Engineer: The target is a BTB domain-containing protein from Cellia.

Target sequence: MCKGFHSLQRDGQMVDVTIAAGGKIFKAHKLVLSVCSPYFQKIFLEHPSQHPILFMTDVNSHHMAGLLDFMYSGQVNVKYEDLPNFLKVAEALQVKGLHGEVGSLPVRTRRR
Starting binder sequence: SSEEEIIKYLASRLKYFYEEENLSFSEFIRLLQEIFDEYPEVRIEENPEKGTFDISFSENYQWFMRILLLAIN

Backbone model:
Amino acid sequence: MCKGFHSLQRDGQMVDVTIAAGGKIFKAHKLVLSVCSPYFQKIFLEHPSQHPILFMTDVNSHHMAGLLDFMYSGQVNVKYEDLPNFLKVAEALQVKGLHGEVGSLPVRTRRR
Amino acid sequence: SSEEEIIKYLASRLKYFYEEENLSFSEFIRLLQEIFDEYPEVRIEENPEKGTFDISFSENYQWFMRILLLAIN
Repeated sequence: MCKGFHSLQRDGQMVDVTIAAGGKIFKAHKLVLSVCSPYFQKIFLEHPSQHPILFMTDVNSHHMAGLLDFMYSGQVNVKYEDLPNFLKVAEALQVKGLHGEVGSLPVRTRRR
Repeated sequence: SSEEEIIKYLASRLKYFYEEENLSFSEFIRLLQEIFDEYPEVRIEENPEKGTFDISFSENYQWFMRILLLAIN
């Protein structure tokens, strides 16, 4: 069980990036975002800053919160009716494990 | 266990590069992604009682997060 980063994120400890999405503010760790998302990785590597503030247009707060939960805890519960929109945002942000097939259920990717 | 020993080994290797060598952010991220890219599996399970899809990373993701925590502490 990975308690360290999830607890740090929820308590705002050691956070070094701020995300504004859908009128809400989320604090996070560049390290976690960079590993889970080449989209965020590119931003942080190309525009280094001690504490960047990212304004995420076209991402509502519900989807941002769900993606952060997935990155930090390794799991998220998504209502049936919201799954297509959730996956669309995950694809736009290149979240590992969640992007791929548009309009279908995500499938488990197996590697050897 | 051998799993715990592997996690500790990887964390100490990353801690050495992250804290002792003043590794650049890009170099540290590259090392982490080599480890993480080896293990990213995602499961999707239907939960009809809640009307949700429960989406989760495999057990290896929990290893990854433990490695990160140990390396930066």

Every structure and every ranking here is computed by a model; nothing has been measured in an assay. The first candidate is D37->W, on the binder's second helix. What does D37 do beforehand?

Analyst: It only grazes the target's K96, a lysine in a loop. The candidate ranks worse than the starting design, which stays the baseline. W37 has no reliably predicted placement, so its contacts can't be read. A likely factor is charge: the replacement removes an acid sitting near a lysine and puts a large, neutral ring there.

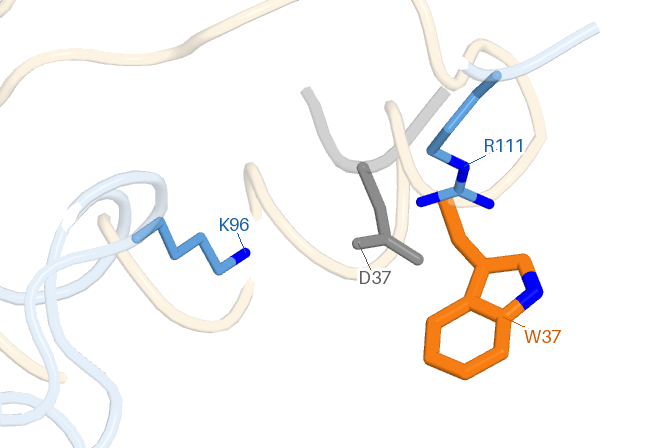
D37->W near the target's K96 and R111, with the old side chain in gray, the new one in orange and the target's residues in blue, the variant being laid onto the earlier design's pose. Here and below, any dashes link polar atoms that lie close in one sampled model; the text goes by what most predictions agree on, which may be fewer bonds.

Engineer: Now L68->Y, on the third helix. The leucine packs against the target's L31. Does a tyrosine serve there?

Analyst: It is computed to be unfavorable, and the baseline is unchanged. The model again gives no trustworthy pose for the new side chain. Tyrosine is bulkier than leucine and carries a polar hydroxyl, which may suit a spot beside the greasy L31 poorly.

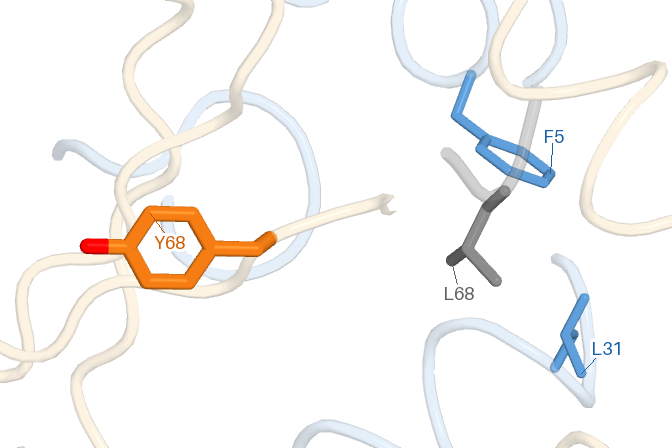
L68->Y near the target's F5 and L31, with the variant laid onto the earlier design's pose.

Engineer: Next is a group: S26->R/E38->W/E41->L/L68->V. S26 touches the target's L45, and L68 packs on L31. What about the two glutamates?

Analyst: E38 has no lasting contact, and E41 just brushes the target's R110 and R111. The candidate ranks level with the baseline, which is kept. R26 still packs on L45 and adds a side-chain hydrogen bond to its backbone; V68 still packs on L31. W38 and L41 find no stable partner, and elsewhere the binder's V42 loses F70. Gains and losses may simply offset, and no single replacement can be judged from the group.

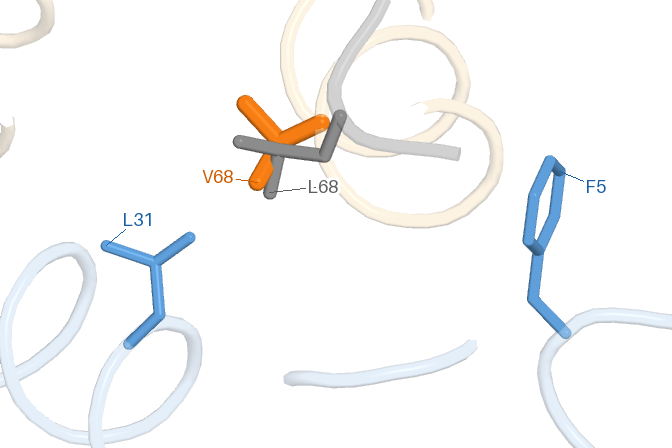
L68->V, one replacement of the group, near the target's F5 and L31.

Engineer: Y61->M, also on the third helix. What would be given up?

Analyst: Y61 packs on the target's C36, M71 and G74, and its side chain hydrogen-bonds to the backbone of M71. Even so, the candidate ranks better and becomes the baseline. M61 itself makes no lasting contact. The changes are around it: the binder's P40 reaches G97, Q62 hydrogen-bonds to Q75 and M65 packs on C36, while V42 loses F70, F57 loses K96 and F64 loses V35. One inference is that removing a bulky, partly polar ring lets its neighbors settle better.

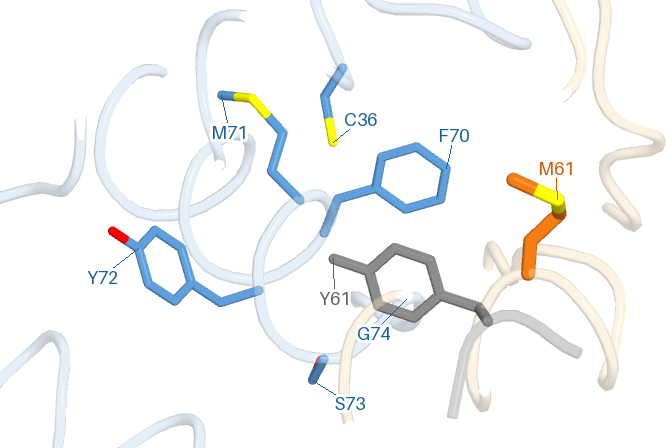
Y61->M near the target's C36, F70, M71, Y72, S73 and G74.

Engineer: With M61 in place, F36->I/L69->A trims two side chains. F36, on the second helix, packs on the target's V35, C36 and K96; L69, on the third, packs on F5 and Y72.

Analyst: The pair outperforms the baseline in silico and replaces it. I36 keeps only K96, and A69 keeps only Y72. Meanwhile the binder's I29 gains V35, and Q33 gains both V35 and K96. Some contacts go: F25 with L45, I29 with Q41, P40 with K96. Smaller side chains may leave room for I29 and Q33 to pack closer, though the two replacements were not tested apart.

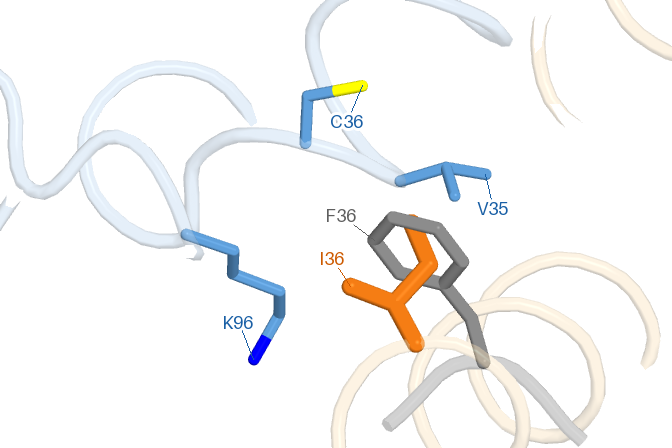
F36->I near the target's V35, C36 and K96.

Engineer: G51->M is on a strand. Does G51 matter through its backbone?

Analyst: Yes, its backbone pairs with the backbone of the target's Y80. The replacement makes no real difference to the ranking, and the baseline stays. M51 keeps that pairing and also packs on Y80. The added greasy contact seems to earn little, perhaps because the backbone bond was already there.

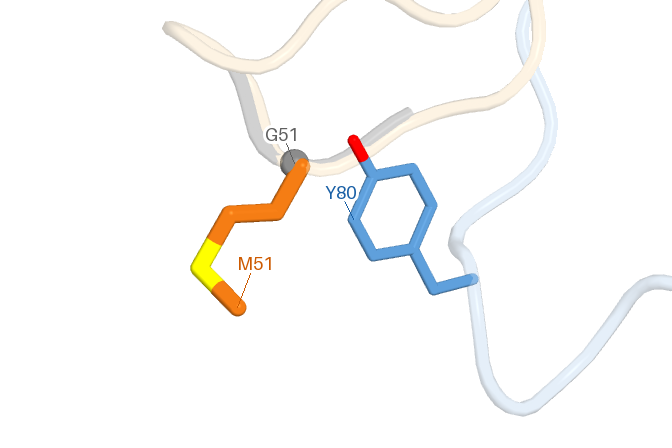
G51->M near the target's Y80.

Engineer: I29->V/A69->R comes next. I29 packs on the target's L31, S34 and V35, and A69 on Y72.

Analyst: This is a poorer predicted binder than the baseline, so neither replacement is carried forward. The local contacts look reasonable: V29 swaps L31 for Q41, and R69 keeps Y72 while its side chain hydrogen-bonds to that residue's backbone. F25 gains S34, L32 gains L31 and I55 gains F70. But the binder's M65 loses M71 and G74, and F57 loses G97. The lost greasy packing by M65 may outweigh the new bond.

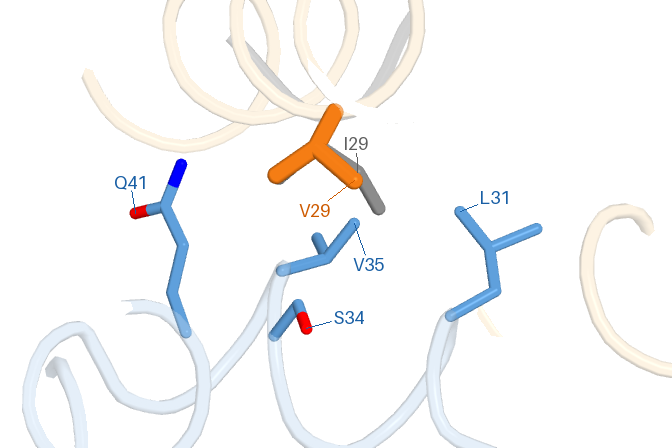
I29->V near the target's L31, S34, V35 and Q41.

Engineer: And F53->Y/M65->A? F53 sits mid-strand, its backbone paired with the target's V78 and its ring on Y80 and L83. M65 packs on M71, S73 and G74.

Analyst: The pair ranks far worse, and the baseline holds. Neither new residue has a dependable predicted pose. Y53 adds a hydroxyl beside the greasy L83, and A65 removes most of a long greasy side chain. Either could hurt; the pair doesn't say which.

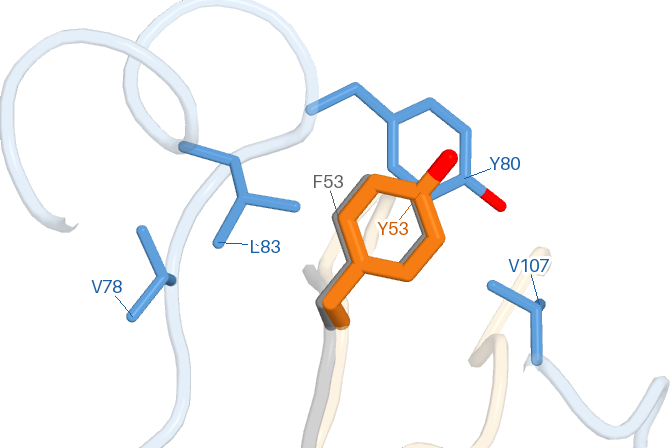
F53->Y near the target's V78, Y80, L83 and V107.

Engineer: I55->V is a gentler step on the same strand. The isoleucine packs on the target's V76, V78 and F86, and its backbone pairs with V76.

Analyst: The ranking barely moves, so the baseline remains. V55 keeps the backbone bond but loses the listed packing, while the binder's V42 picks up L98. Valine is still greasy, which may be why the smaller side chain is tolerated.

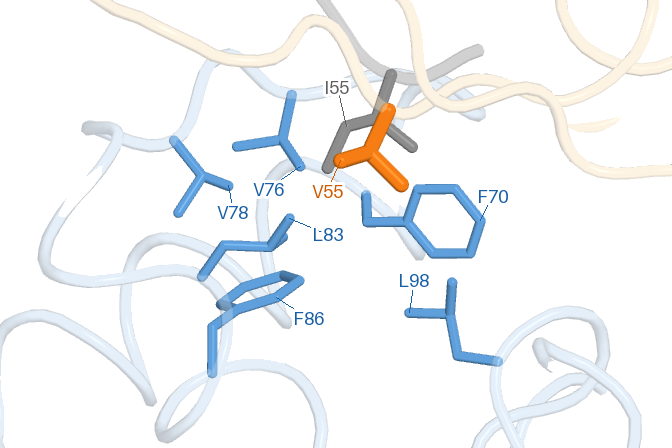
I55->V near the target's F70, V76, V78, L83, F86 and L98.

Engineer: Four together now: Q33->N/P40->V/A69->K/L70->A. What do the originals contribute?

Analyst: Q33 contributes most, with side-chain hydrogen bonds to Q41 and to the backbone of S34, plus packing on V35 and K96. P40 grazes G97, A69 packs on Y72, and L70 has no steady partner. The group is neither better nor worse than the baseline, which stays. N33 is left with a hydrogen bond to K96, V40 packs on K96, and K69 hydrogen-bonds to the backbone of Y72 while still packing on it. A70 touches nothing steadily. F25 gains S34, S26 gains L45 and I29 gains Q41, but I29 loses V35, I36 loses K96 and F57 loses G97. The new polar contacts may be paying for the shorter side chain at 33.

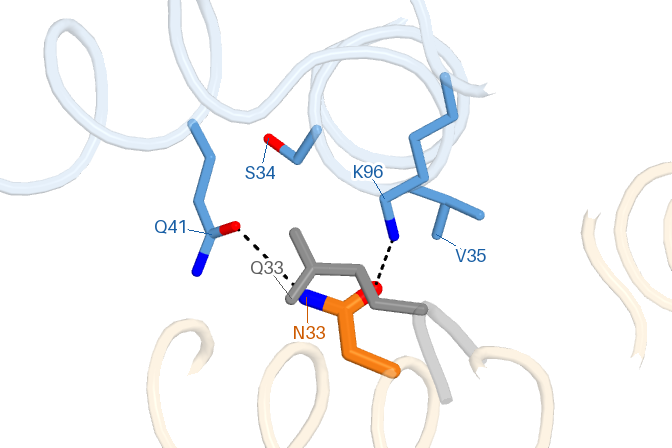
Q33->N near the target's S34, V35, Q41 and K96.

Engineer: F25->D is a drastic change at the second helix, from an aromatic ring to an acid. The ring packs on the target's K30 and L31.

Analyst: Yet the ranking is about the same, and the baseline is unchanged. D25 makes no steady contact, and the binder's Q62 also loses its packing on Q75. The likeliest reading is that the ring's contacts count for little in the prediction.

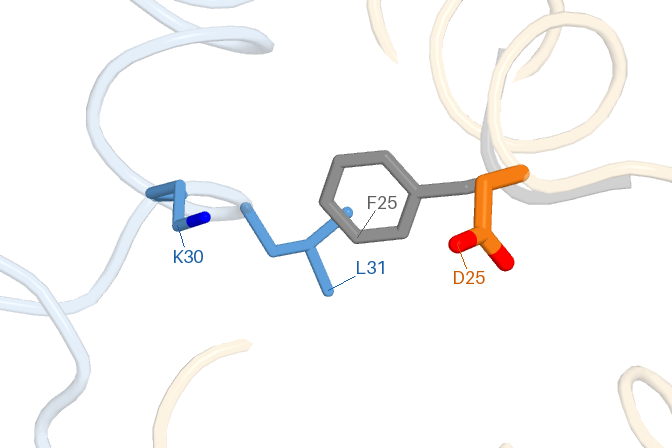
F25->D near the target's K30 and L31.

Engineer: F57->L, on the strand. F57 packs on the target's F70, G74 and G97, with a backbone bond to G74.

Analyst: It underperforms in silico, and F57 stays in the baseline. L57 keeps F70, G74 and the backbone bond, losing only G97. More changes nearby: M65 loses M71 and G74, and R66 loses S73, against one gain, I29 on Q41. Leucine's different shape may disturb those neighbors, but the contacts don't settle why.

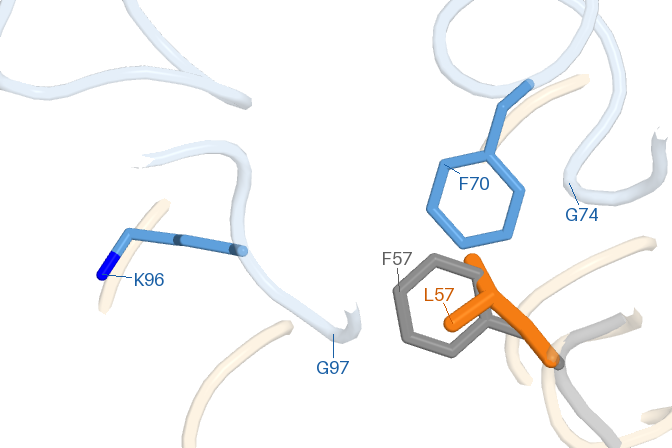
F57->L near the target's F70, G74, K96 and G97.

Engineer: L32->I/D37->K. L32 packs on the target's V35, and D37 now forms a salt bridge with K96. What does a lysine do there?

Analyst: The pair is computed to be unfavorable, so the baseline stands. I32 keeps V35, but K37 has no steady contact. I29 and Q33 also lose V35, and Q33 loses K96, though F25 gains S34 and L45 and S26 gains L45. Two positive charges facing each other at 37 and K96 would repel, a plausible cause, though the change at 32 isn't ruled out.

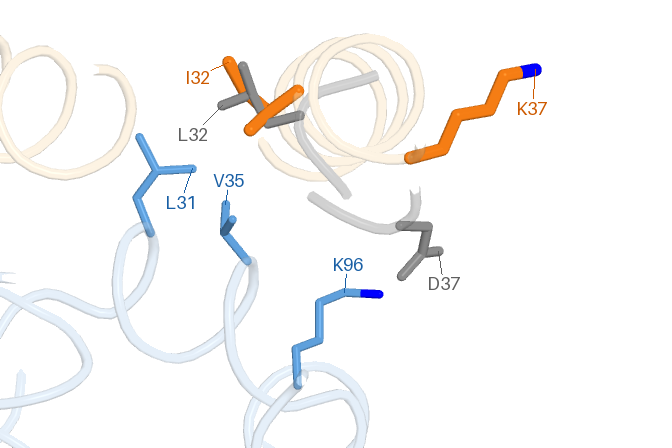
L32->I and D37->K near the target's L31, V35 and K96.

Engineer: D37->S/I55->T touches two familiar positions: the salt bridge to K96, and the isoleucine on V76, V78 and F86.

Analyst: The outcome is far worse, and the baseline is kept. No confident placement emerges for either new residue. Serine gives up the charge that attracts K96, and threonine brings a polar group to a greasy pocket. Valine at 55 kept the greasy character and cost nothing noticeable, which fits, but the two changes here are not separated.

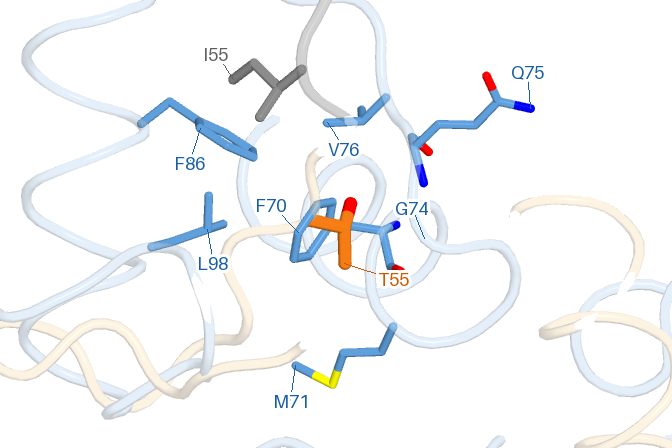
I55->T near the target's F70, M71, G74, Q75, V76, F86 and L98, with the variant laid onto the earlier design's pose.

Engineer: I29->V/F57->A/A69->R/A71->I brings back an earlier pair with two companions. The old contacts are I29 on L31, S34 and V35; F57 on F70, G74 and G97; A69 on Y72; and A71 on nothing steady.

Analyst: This one ranks better, and all four replacements enter the baseline. V29 packs on S34, V35 and Q41. A57 still packs on F70 and G74 and keeps its backbone bond to G74. R69 packs on Y72 and its side chain hydrogen-bonds to that backbone; I71 just grazes L31. L32 gains L31, I55 gains F70 and Q62 regains its bond to Q75, while S56 loses Q75 and R66 loses S73. Unlike in the earlier pair, M65 keeps M71. The small alanine may leave room for that, but whether A57, I71 or both make the difference is untested.

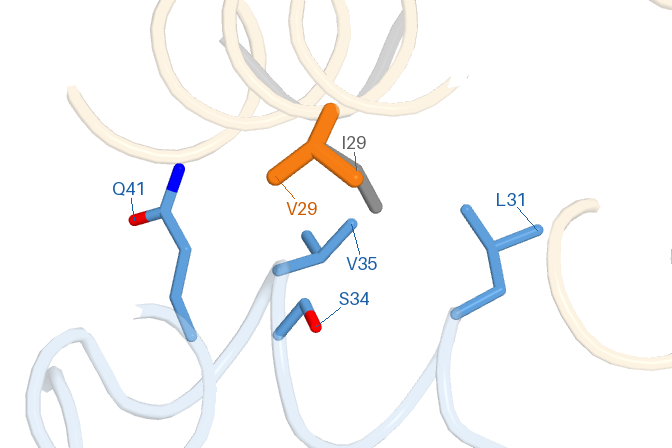
I29->V near the target's L31, S34, V35 and Q41.

Engineer: From there, L32->I/Q33->N/F53->Y/L68->I. L32 packs on L31 and V35, Q33 has its bonds to S34's backbone and Q41 plus packing on V35 and K96, F53 has V78, Y80 and L83, and L68 has V35.

Analyst: It is a far poorer predicted binder, and the baseline stays. Y53 keeps every listed contact, and I68 packs on L31 and V32. I32 loses L31, and N33 keeps only a hydrogen bond to K96. The binder's Y39 gains K96, but V29 loses V35 and I36 loses both V35 and K96. Weaker greasy packing around V35 is a reasonable suspect, though the contacts don't fully explain so large a drop.

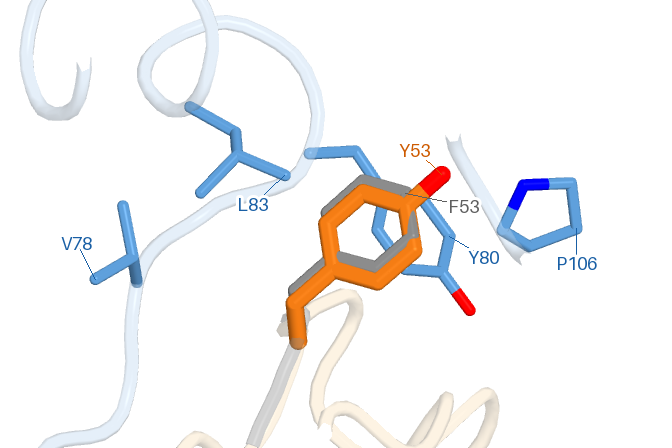
F53->Y near the target's V78, Y80, L83 and P106.

Engineer: L32->F/E46->Q? L32 is still on L31 and V35, and E46, on a strand, packs on Y80.

Analyst: The candidate ranks worse, leaving the baseline as it was. F32 holds V35 but not L31, and Q46 merely skims Y80 and T109. V29 loses Q41 and M65 loses M71. The bulkier ring at 32 may fit less neatly, but the loss of charge at 46 could matter too.

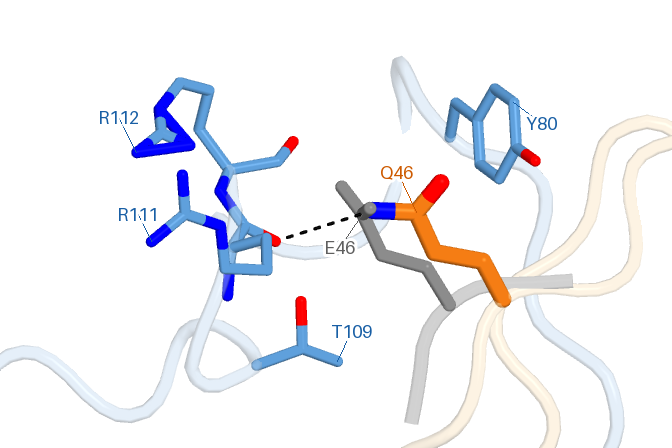
E46->Q near the target's Y80, T109, R111 and R112.

Engineer: V29->Q/I44->W. V29 packs on S34, V35 and Q41; I44, on a strand, packs on V102.

Analyst: Far worse. The baseline keeps both originals. Q29 hydrogen-bonds to S34 and packs on it, but drops V35 and Q41. W44 moves from V102 to P106, I55 loses F70 and F86, and M65 loses M71. A polar side chain at 29 gives up greasy contact with V35, a likely cost, with the tryptophan's share unknown.

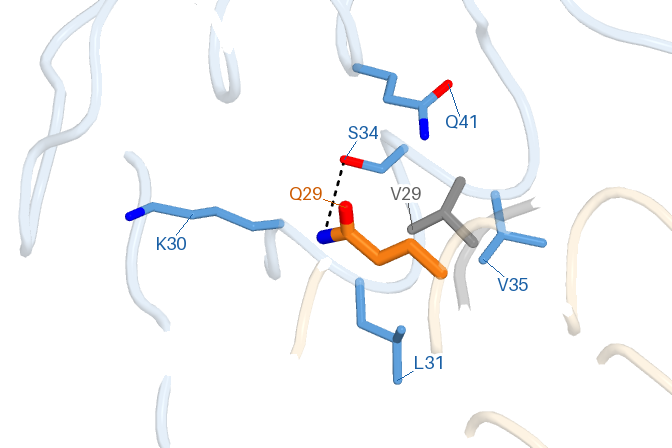
V29->Q near the target's K30, L31, S34, V35 and Q41.

Engineer: F53->V/D54->F swaps which strand position carries the ring. F53 has its V78, Y80 and L83 contacts, and D54 only brushes V76 and N77.

Analyst: It underperforms the baseline in silico, so nothing changes. V53 keeps all of F53's listed contacts, and F54 packs on Q75 and N77, while I55 loses F70. An oily ring against two polar residues may be a poor trade, but the contacts give no firm answer.

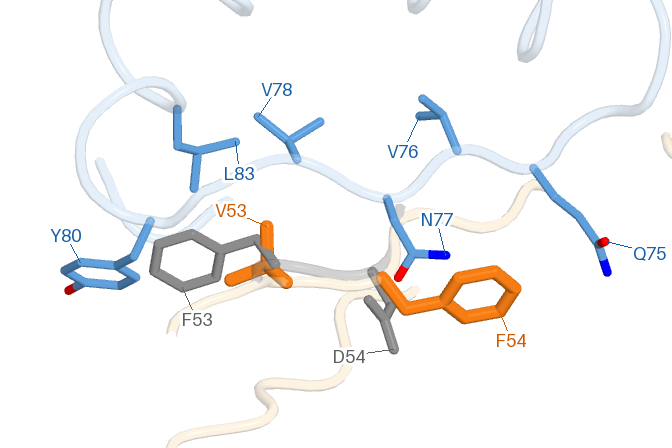
F53->V and D54->F near the target's Q75, V76, N77, V78, Y80 and L83.

Engineer: So which design is the overall best?

Analyst: The one carrying V29, I36, A57, M61, R69 and I71. It ranks far better than the starting design, again by prediction only.

Final binder sequence: SSEEEIIKYLASRLKYFYEEENLSFSEFVRLLQEIIDEYPEVRIEENPEKGTFDISASENMQWFMRILRLIIN

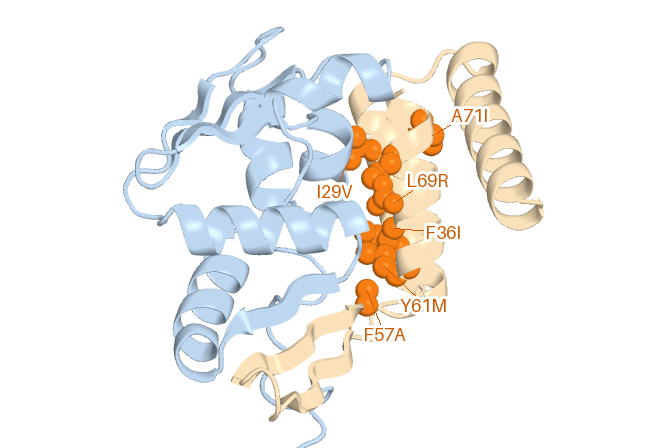
The whole final complex, with the target in pale blue, the binder in pale orange and the side chains that differ from the start as orange spheres.

Engineer: What does this target want from a binder?

Analyst: The predictions favor three things. First, a greasy helix face against the target's L31 and V35: leucine at 32 and a compact aliphatic at 29. Every candidate altering L32 ranks worse, though always with other changes, and glutamine at 29 appears in a far worse one. Nearby, isoleucine at 36 and methionine at 61 belong to successful steps, M61 on its own evidence.

Second, a strand whose backbone pairs with G74, V76, V78 and Y80 through positions 57, 55, 53 and 51. Phenylalanine is the safest choice at 53, since both tyrosine and valine appear only in losing groups. Position 55 should stay greasy: valine is tolerated, while threonine comes with a large loss. At 57, alanine works within its winning group, whereas leucine alone ranks worse.

Third, charge and polarity in the right places. An acid at 37 suits K96; tryptophan alone ranks worse there, and lysine and serine sit in losing pairs. Arginine at 69 can bond to the backbone of Y72, but it helps only in the right company.

Avoid tyrosine at 68, and be wary of trimming M65. Positions 25 and 51 look forgiving, so they are less likely to repay effort.